# Recognition of an actinomycete Nudix hydrolase domain by a nanobody

The target was a Nudix hydrolase domain-containing protein from Actinomycetes, possibly a single domain of the full protein.

Target sequence: MLVVHPVYKDEWDVPGGIVEAGESPVSALLRELQEELGIAPPVGQLACVDWVPPAPPWDAGLMFVFNAGVLTDSQIAALRLQPEELDEYVFAPPADLDKLLPPGLARRMTAAILAADAGQTAYLEDGLIRLLP

Starting nanobody: QVQLVETGGGLVQPGGSLRLSCTASGFTFSDNAMTWYRQAPGKQRELVAVIGALRGRTNYTDSVRGRFTISRDNTKNMVYLQMNSLKPEDTAVYYCNVVDSSSWGQGTQVTVSS

A model of the two together, with the target as the first chain:
């Protein structure tokens, strides 16, 4: 799991960003991966959608998490962190995510990995699986 | 082959300090993030601290934040863990590793007891 450190905050994060006007979620992810990391991995299956509750000053939102597969050695060697946004990266095993990431993000990414491994897409609320009738 | 040799453990009183060292070989040390783990008796090995390869940014598990400091010396292929304000809960075997390595050293025992 690729974990990154944004220059503007203390917490670690995962690659991605906000969907801009006129973009689809896949287009936004590809743009952000190129801008932040200088890579263009194939984007795979949607692993989860997570409804994130409001946390002022932020409104509630939907987080789309896609499976980008396993990066090749050449893609890892080609990583070029955009220095105005990211200053560090670490590859972490799934078992370490709850020690490295904020709790809600750790729950989301853990659920996303489990869903991707099962060939499924999970619906989450606040990083927790929400089963619907 | 990845090889990791941990040293610097010992018996210390609560509130005391220790500095652990790890010598690493078998990979390009300066290109890889390094991690300290610990394993208490009857528990699974858990992450303690990580230090990145690019800018040396660090992260820590909550129970050690503010007390432990991870550092590295790329000229010596060494990673360190400075442990201050030690508590009995820090008693464990401490291991260093590189991400995704299945190779582990023997570790170094840290015992915090009055």
């Amino acid at each position: 799991m690729l974990v990154v450190h944004p220059v503007y905050k203390d917490e670690w994060d995962v690659p991605g960003g906000i969907v801009e006007a006129g973009e689809s979620p896949v287009s936004a992810l590809l743009r952000e991966l190129q801008e932040e990391l200088g890579i263009a991995p194939p984007v795979g299956q949607l692993a989860c959608v997570d409804w994130v509750p409001p946390a002022p000053p932020w409104d509630a939102g939907l987080m789309f998490v896609f499976n980008a597969g396993v990066l090749t050695d050449s893609q890892i060697a080609a990583l070029r962190l955009q220095p105005e946004e990211l200053d560090e990266y670490v590859f972490a095993p799934p078992a370490d995510l709850d020690k490295l990431l904020p709790p809600g993000l750790a729950r989301r990414m853990t659920a996303a990995i489990l869903a991707a491994d099962a060939g499924q897409t999970a619906y989450l609320e606040d990083g927790l699986i929400r089963l619907l009738p | 082959q990845v090889q990791l040799v941990e040293t610097g453990g010992g018996l210390v009183q609560p509130g005391g300090s220790l500095r652990l060292s790890c010598t690493a070989s078998g990979f390009t040390f300066s290109d890889n993030a390094m991690t300290w783990y610990r394993q208490a008796p009857g528990k699974q090995r858990e992450l303690v601290a990580v230090i990145g390869a690019l800018r040396g940014r660090t992260n820590y598990t909550d129970s050690v934040r503010g007390r432990f400091t991870i550092s590295r010396d790329n000229t010596k292929n060494m990673v360190y863990l400075q442990m201050n304000s030690l508590k009995p809960e820090d008693t464990a075997v401490y291991y260093c590793n590189v991400v995704d390595s299945s190779s582990w050293g023997q570790g170094t025992q840290v015992t915090v007891s009055s």

The site centred on a target strand running from Asp87 through Glu88, Tyr89, Val90 and Phe91 to Ala92. Around it lay His5, Trp12, Leu81 and helical residues including Asp73, Asp96, Lys99 and Leu100.

Nothing was measured at the bench: all structures and effects on binding were computed. Every change was made in the nanobody, and each variant was compared with its parent, the best design up to that point. Numbering is sequential along each chain and follows no antibody scheme.

## 1. Ala53 and Leu54

Ala53 and Leu54, in CDR2, were both changed to Lys. Ala53 had grazed target Glu88, while Leu54 lay against it and made a backbone hydrogen bond to it.

The pair was predicted to impair binding severely, and no reliable pose emerged. Although lysine complements glutamate in charge, two long, charged side chains may have been hard to fit beside the strand.

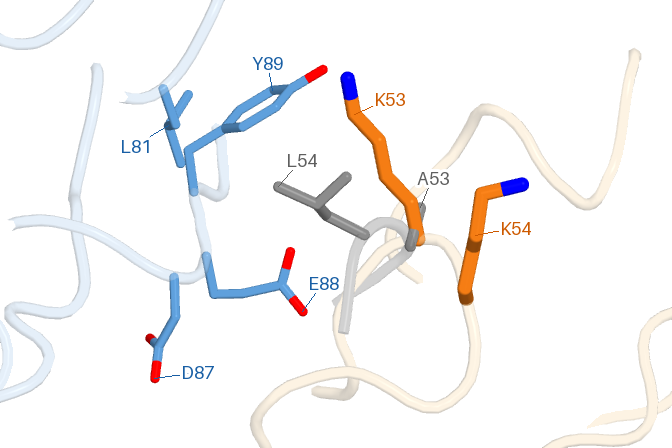
Ala53 to Lys and Leu54 to Lys on the parent's pose, near target Leu81, Glu88 and Tyr89, with old side chains gray, new ones orange and target residues blue. The close-ups each come from a single predicted structure, whose polar contacts are dashed; the text counts only contacts that most of the models share.

## 2. Arg55 and Arg57

Both CDR2 arginines were changed to Tyr. Each had touched target Asp87 and made a backbone hydrogen bond to Glu88. Arg57 also formed a salt bridge with Asp87 and rested against target His5, Trp12 and Glu88.

The variant came out far behind in the prediction, without a dependable placement. Removing two flexible, positive side chains from an acidic patch was a plausible cause, though their shares could not be separated.

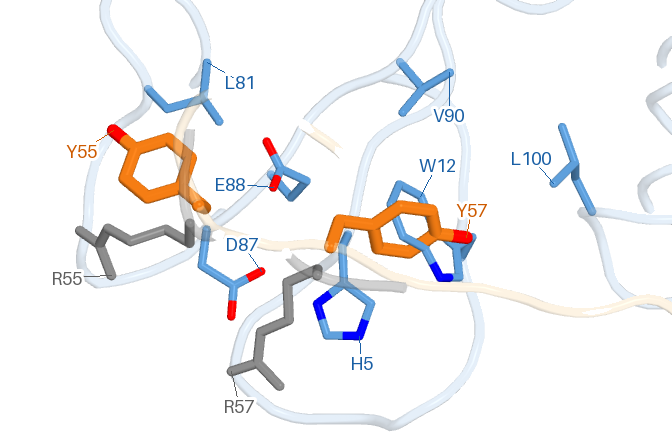
Arg55 to Tyr and Arg57 to Tyr on the parent's pose, with target His5, Trp12, Asp87 and Glu88.

## 3. Leu54 and Thr58

Leu54 to Ala was combined with Thr58 to Ile in CDR2. The leucine had covered part of target Glu88, and the threonine only brushed target Trp12.

The modelled interface deteriorated sharply, leaving the pose uncertain. Alanine can still make backbone hydrogen bonds, so lost hydrophobic bulk may have mattered, but Ile58 could also have been responsible.

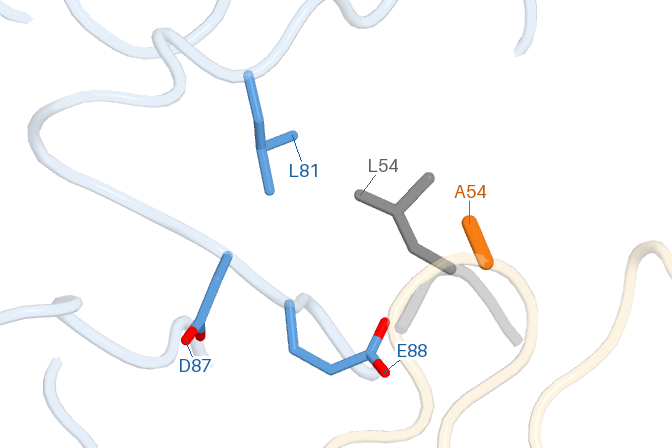
Leu54 to Ala on the parent's pose, beside target Leu81, Asp87 and Glu88.

## 4. Arg57

Arg57 to Thr was tested alone. The arginine had spanned target His5, Trp12, Asp87 and Glu88.

This single change was expected to hurt greatly, and no convincing complex was found. Threonine has neither the reach nor the charge of arginine, and probably could not link the acidic strand to the neighbouring rings.

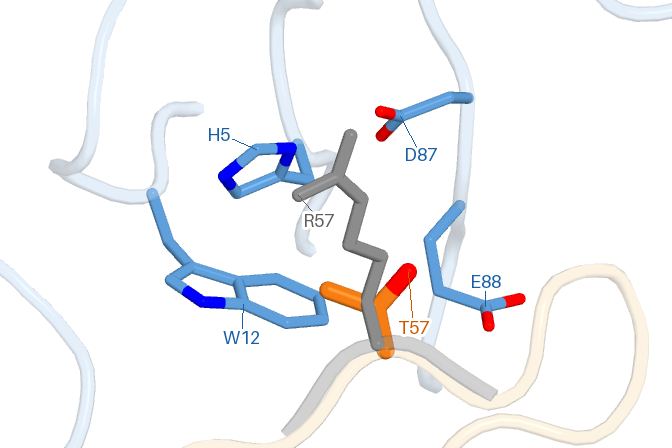
Arg57 to Thr on the parent's pose, among target His5, Trp12, Asp87 and Glu88.

## 5. Gly52 and Arg57

Gly52 and Arg57 each became Ser. The CDR2 glycine had made only glancing contact with target Glu88 and Val90, whereas the arginine reached across to His5 and Trp12.

In the prediction, the variant fell far behind and had no settled pose. Shortening residue 57 may have been enough to explain this, so the effect of Ser52 remained unknown.

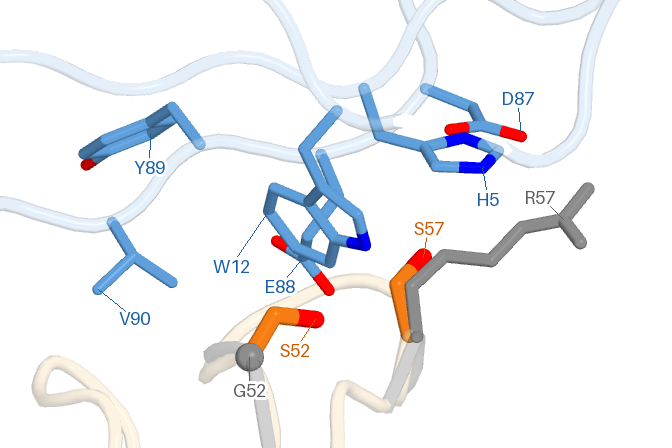
Gly52 to Ser and Arg57 to Ser on the parent's pose, with target Trp12, Asp87, Glu88 and Val90.

## 6. Gly56 and Arg57

Gly56 to Arg accompanied Arg57 to Asn, shifting the positive charge one place along CDR2. Both original residues had made backbone hydrogen bonds to target Glu88.

Binding was predicted to be badly impaired, and the nanobody could not be placed reliably. An adjacent arginine apparently could not stand in for Arg57. Losing glycine's backbone freedom may also have strained the loop.

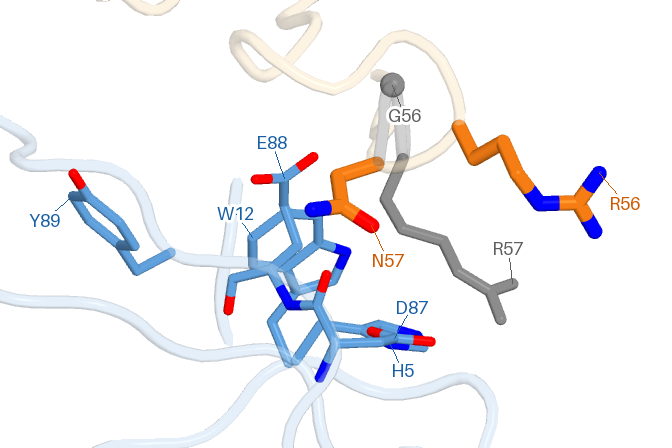
Gly56 to Arg and Arg57 to Asn on the parent's pose, near target His5, Trp12, Asp87 and Glu88.

## 7. Ala53 and Asp100

Ala53 to Ser was paired with Asp100 to Ile in CDR3. The alanine had lightly touched target Glu88, and the aspartate had no consistent partner.

The modelled interface improved, and both changes were carried forward. Ser53 made a backbone hydrogen bond to Glu88, while Ile100 still lacked a steady contact. The added bond was one possible reason, and removal of a negative charge facing an acidic target was another.

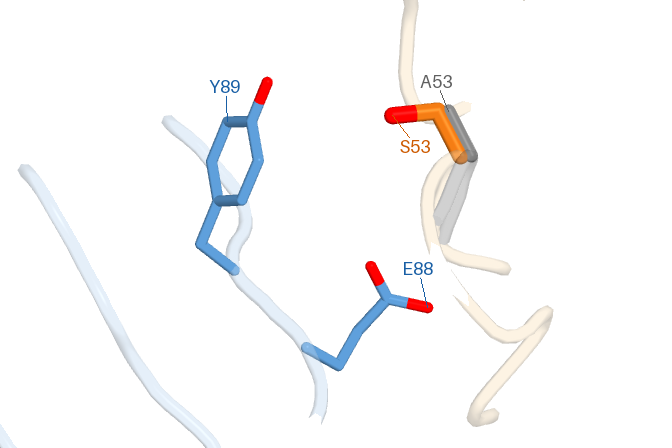
Ala53 to Ser beside target Glu88 and Tyr89.

## 8. Arg55 and Val99

Arg55 became Lys, and Val99 in CDR3 became His. Residue 55 had lain against target Asp87 with a backbone hydrogen bond to Glu88, and the valine had met target Phe91.

This variant came out ahead in the prediction and became the parent. Both new residues kept those contacts, although nanobody Leu54 lost touch with target Leu81. Lysine preserved the charge, and a histidine ring may suit phenylalanine, but the contacts did not explain the gain.

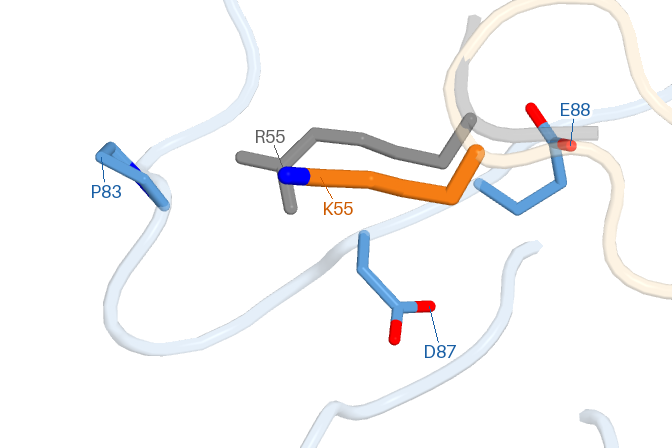
Arg55 to Lys near target Pro83, Asp87 and Glu88.

## 9. Ala33 and His99

Ala33 to Val, in CDR1, was combined with His99 to Asp. The old residues had rested on target Val90 and Phe91, respectively.

The changes were expected to hurt substantially, and no trustworthy pose remained. A carboxylate is a poor partner for a nonpolar ring, and the branched valine may have crowded the strand. Neither was tested alone.

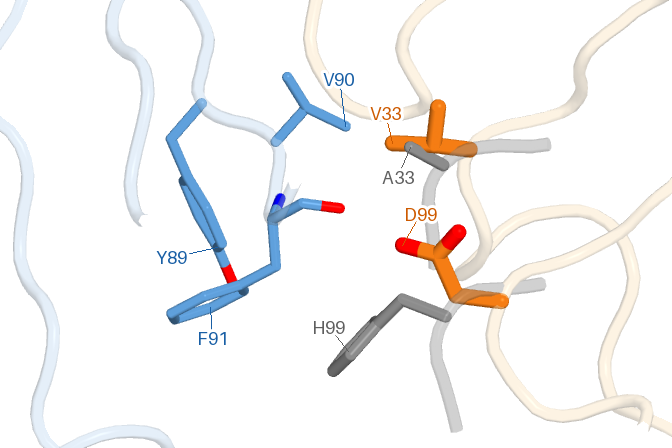
Ala33 to Val and His99 to Asp, with target Tyr89, Val90 and Phe91.

## 10. Gly56 and Arg57

Gly56 to Ala was made together with Arg57 to Asn. Both old residues had been hydrogen-bonded to target Glu88 through backbone atoms, and the arginine also touched His5 and Trp12.

The modelled interface deteriorated greatly, with no clear binding geometry. As in variant 6, the missing arginine was the likeliest cause, leaving the need for Gly56 unresolved.

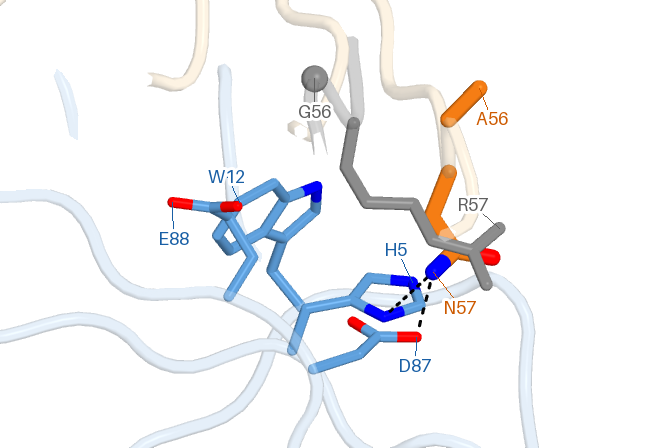
Gly56 to Ala and Arg57 to Asn, with target His5, Trp12, Asp87 and Glu88.

## 11. Ala33

Ala33, which had sat against target Val90, was changed to Pro.

Proline was predicted to improve binding and was retained. It touched both Tyr89 and Val90. Nanobody Asp31 gained a backbone hydrogen bond to target Tyr89, suggesting that the compact, rigid ring seated CDR1 more closely.

The framework contacts also shifted. Nanobody Tyr37 left target Asp96 for Pro93, nanobody Leu47 gained a backbone hydrogen bond to Asp96, and the salt bridge from nanobody Glu46 to target Lys99 disappeared.

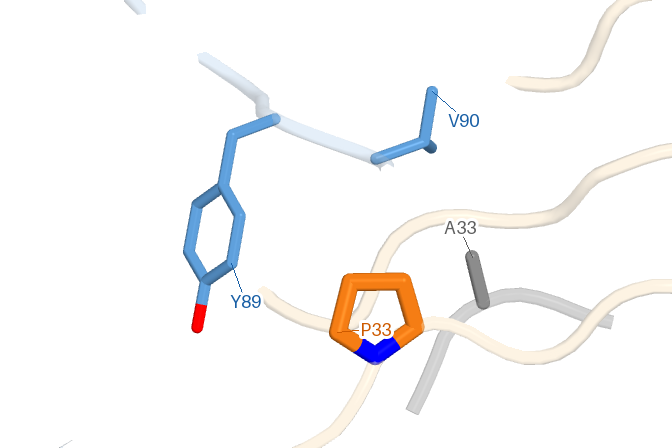
Ala33 to Pro against target Tyr89 and Val90.

## 12. Thr35 and His99

Thr35 in CDR1 and His99 both became Leu. The threonine had skimmed target Phe91, and the histidine lay against it.

The prediction put this variant far behind, with its pose undetermined. Leucine is chemically suited to phenylalanine, so the difficulty may have been shape, with two leucines crowding the same ring.

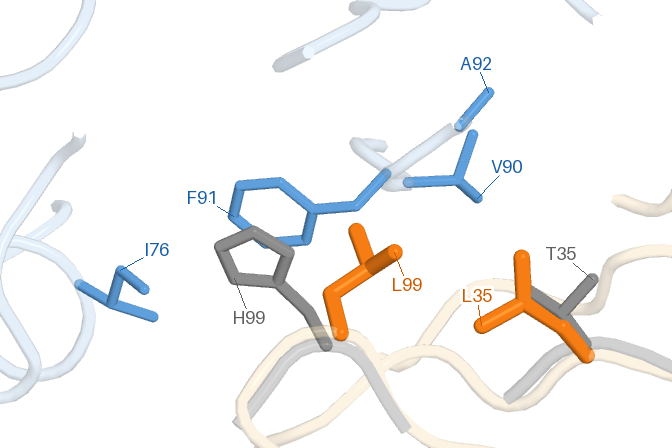
Thr35 to Leu and His99 to Leu on the parent's pose, near target Ile76, Val90 and Phe91.

## 13. Gly52 and Ser53

Gly52 and Ser53 were each changed to Ala. The glycine had loosely bordered target Glu88, Tyr89 and Val90, and the serine made a backbone hydrogen bond to Glu88.

A large impairment of binding was predicted, and no credible pose was obtained. Because the starting design had accommodated Ala53, suspicion fell on the added methyl group at 52, close to the strand. The serine's loss may have contributed.

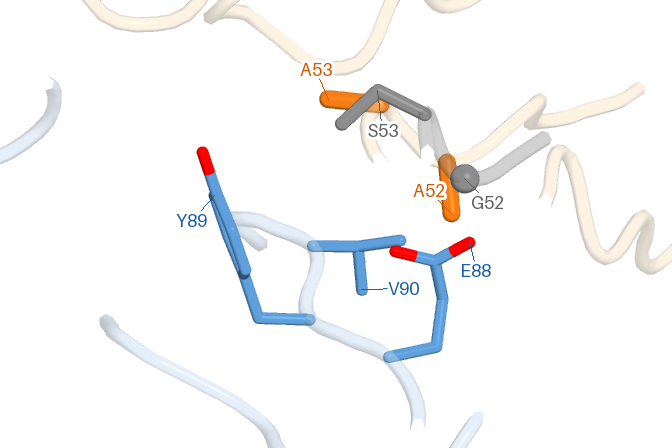
Gly52 to Ala and Ser53 to Ala along target Glu88, Tyr89 and Val90.

## 14. Ser53

Ser53, with its backbone hydrogen bond to target Glu88, was changed to His.

The modelled interface deteriorated markedly. His53 kept that bond and added contact with target Tyr89, but nanobody Asp31 lost its bond to the same tyrosine. Nanobody Arg57 also lost a hydrogen bond to target His5 and its packing against Asp87. The larger ring probably displaced its neighbours.

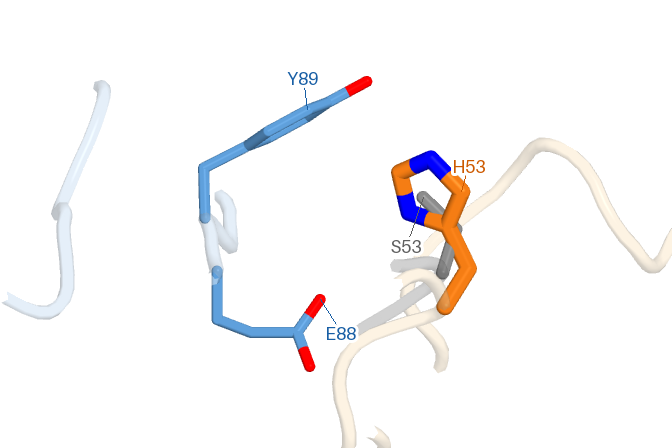
Ser53 to His next to target Glu88 and Tyr89.

## 15. Ile100

Ile100 to Lys altered a CDR3 residue that had only just reached target Asp73.

Lysine was expected to hurt considerably. It remained at the margin of Asp73 and formed no salt bridge, so a nearby opposite charge was not sufficient. The contacts did not account for so large a loss.

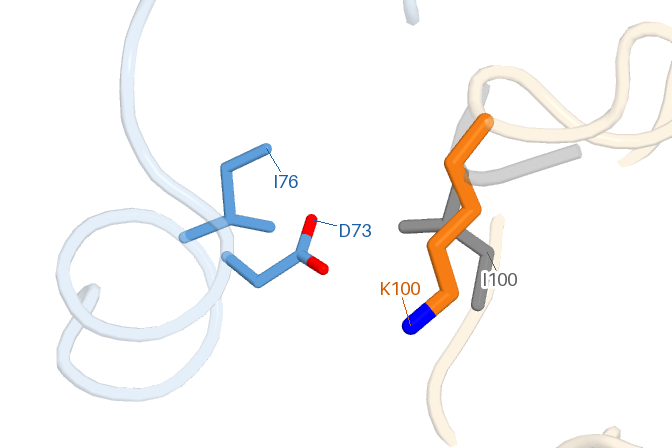
Ile100 to Lys near target Asp73 and Ile76.

## 16. Leu54 and Asn59

Leu54 to Ile was combined with Asn59 to Asp in CDR2. In this parent, the leucine touched target Leu81, Glu88 and Tyr89. The asparagine lay against target Trp12 and Leu100 and hydrogen-bonded to the latter's backbone.

The pair was expected to help, and both changes were kept. Ile54 retained Leu81, Tyr89 and the backbone bond to Glu88, while Asp59 kept its packing and now hydrogen-bonded to Trp12 instead. Nanobody Ile100 settled against target Asp73, whereas nanobody Leu47 and Arg57 lost packing against target Leu100 and Asp87, respectively. A carboxylate is a good acceptor for tryptophan's ring NH, but either change could have supplied the gain.

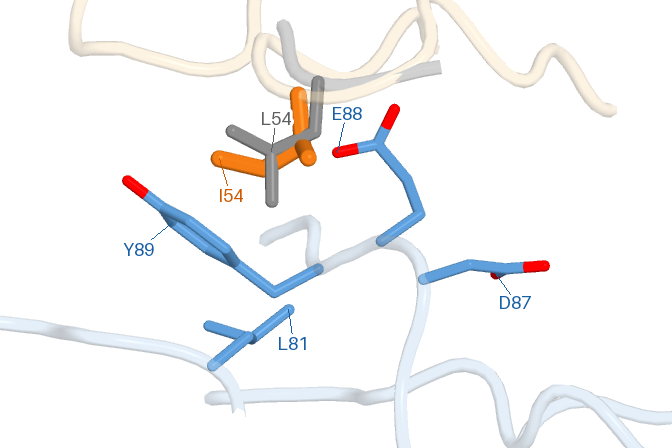
Leu54 to Ile among target Leu81, Asp87, Glu88 and Tyr89.

## 17. Val50

Val50 in CDR2, which had rested on target Val90, was changed to Ile.

The variant came out far behind in the prediction. Ile50 still touched Val90, but nanobody Leu47 lost its backbone hydrogen bond to target Asp96, and nanobody Tyr37 regained a bond to that residue. One extra carbon in a snug space may have shifted the framework.

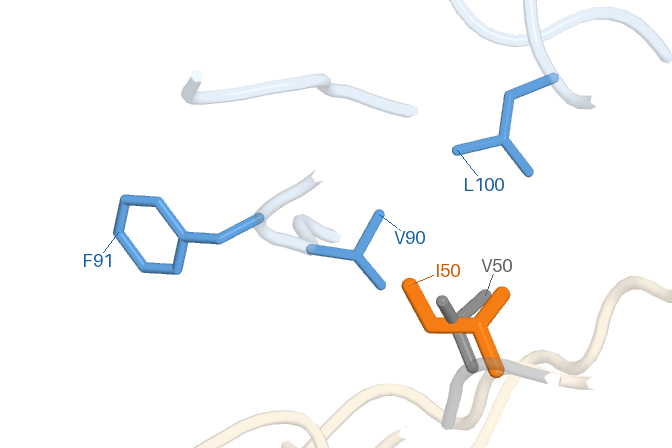
Val50 to Ile near target Val90, Phe91 and Leu100.

## What the predictions favor

Variant 16 was the best design, far ahead of the start in the prediction and with a confidently modelled interface. It carried Pro33, Ser53, Ile54, Lys55, Asp59, His99 and Ile100.

Final nanobody: QVQLVETGGGLVQPGGSLRLSCTASGFTFSDNPMTWYRQAPGKQRELVAVIGSIKGRTDYTDSVRGRFTISRDNTKNMVYLQMNSLKPEDTAVYYCNVHISSSWGQGTQVTVSS

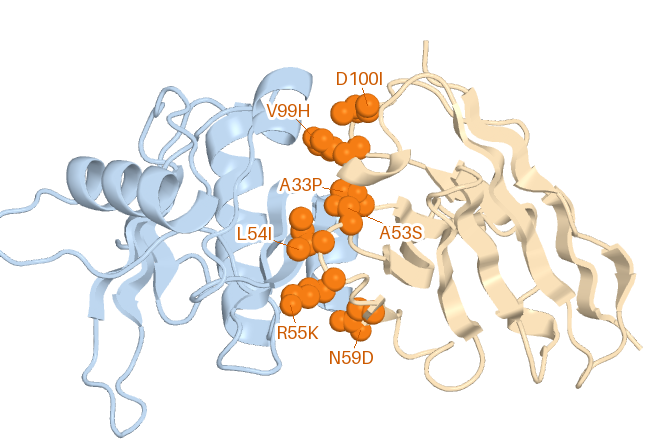
The final complex, with the target pale blue, the nanobody pale orange and the changed side chains as orange spheres.

The predictions favored a CDR2 fitted closely to the target strand, with nanobody residues 53 to 57 all making backbone hydrogen bonds to Glu88. Arg57, reaching target His5 and Trp12, was the clearest requirement. Every variant lacking it lost its pose, although its salt bridge to Asp87 was absent from the final design. The preferred loop also had small residues at 52 and 53, a branched hydrophobe at 54 against target Leu81 and Tyr89, a positive residue at 55 beside Asp87, and a hydrogen-bond acceptor at 59 for Trp12.

Over target Tyr89, Val90 and Phe91, the models favored compact partners: nanobody Pro33, Val50 and His99. Framework Tyr37 and Leu47 extended the interface to target Pro93, Asp96 and Lys99. Single changes argued against added bulk at nanobody positions 50 and 53 and against lysine at 100. The preferences at 52, 54, 55, 59 and 99 were less certain, because they rested on paired changes.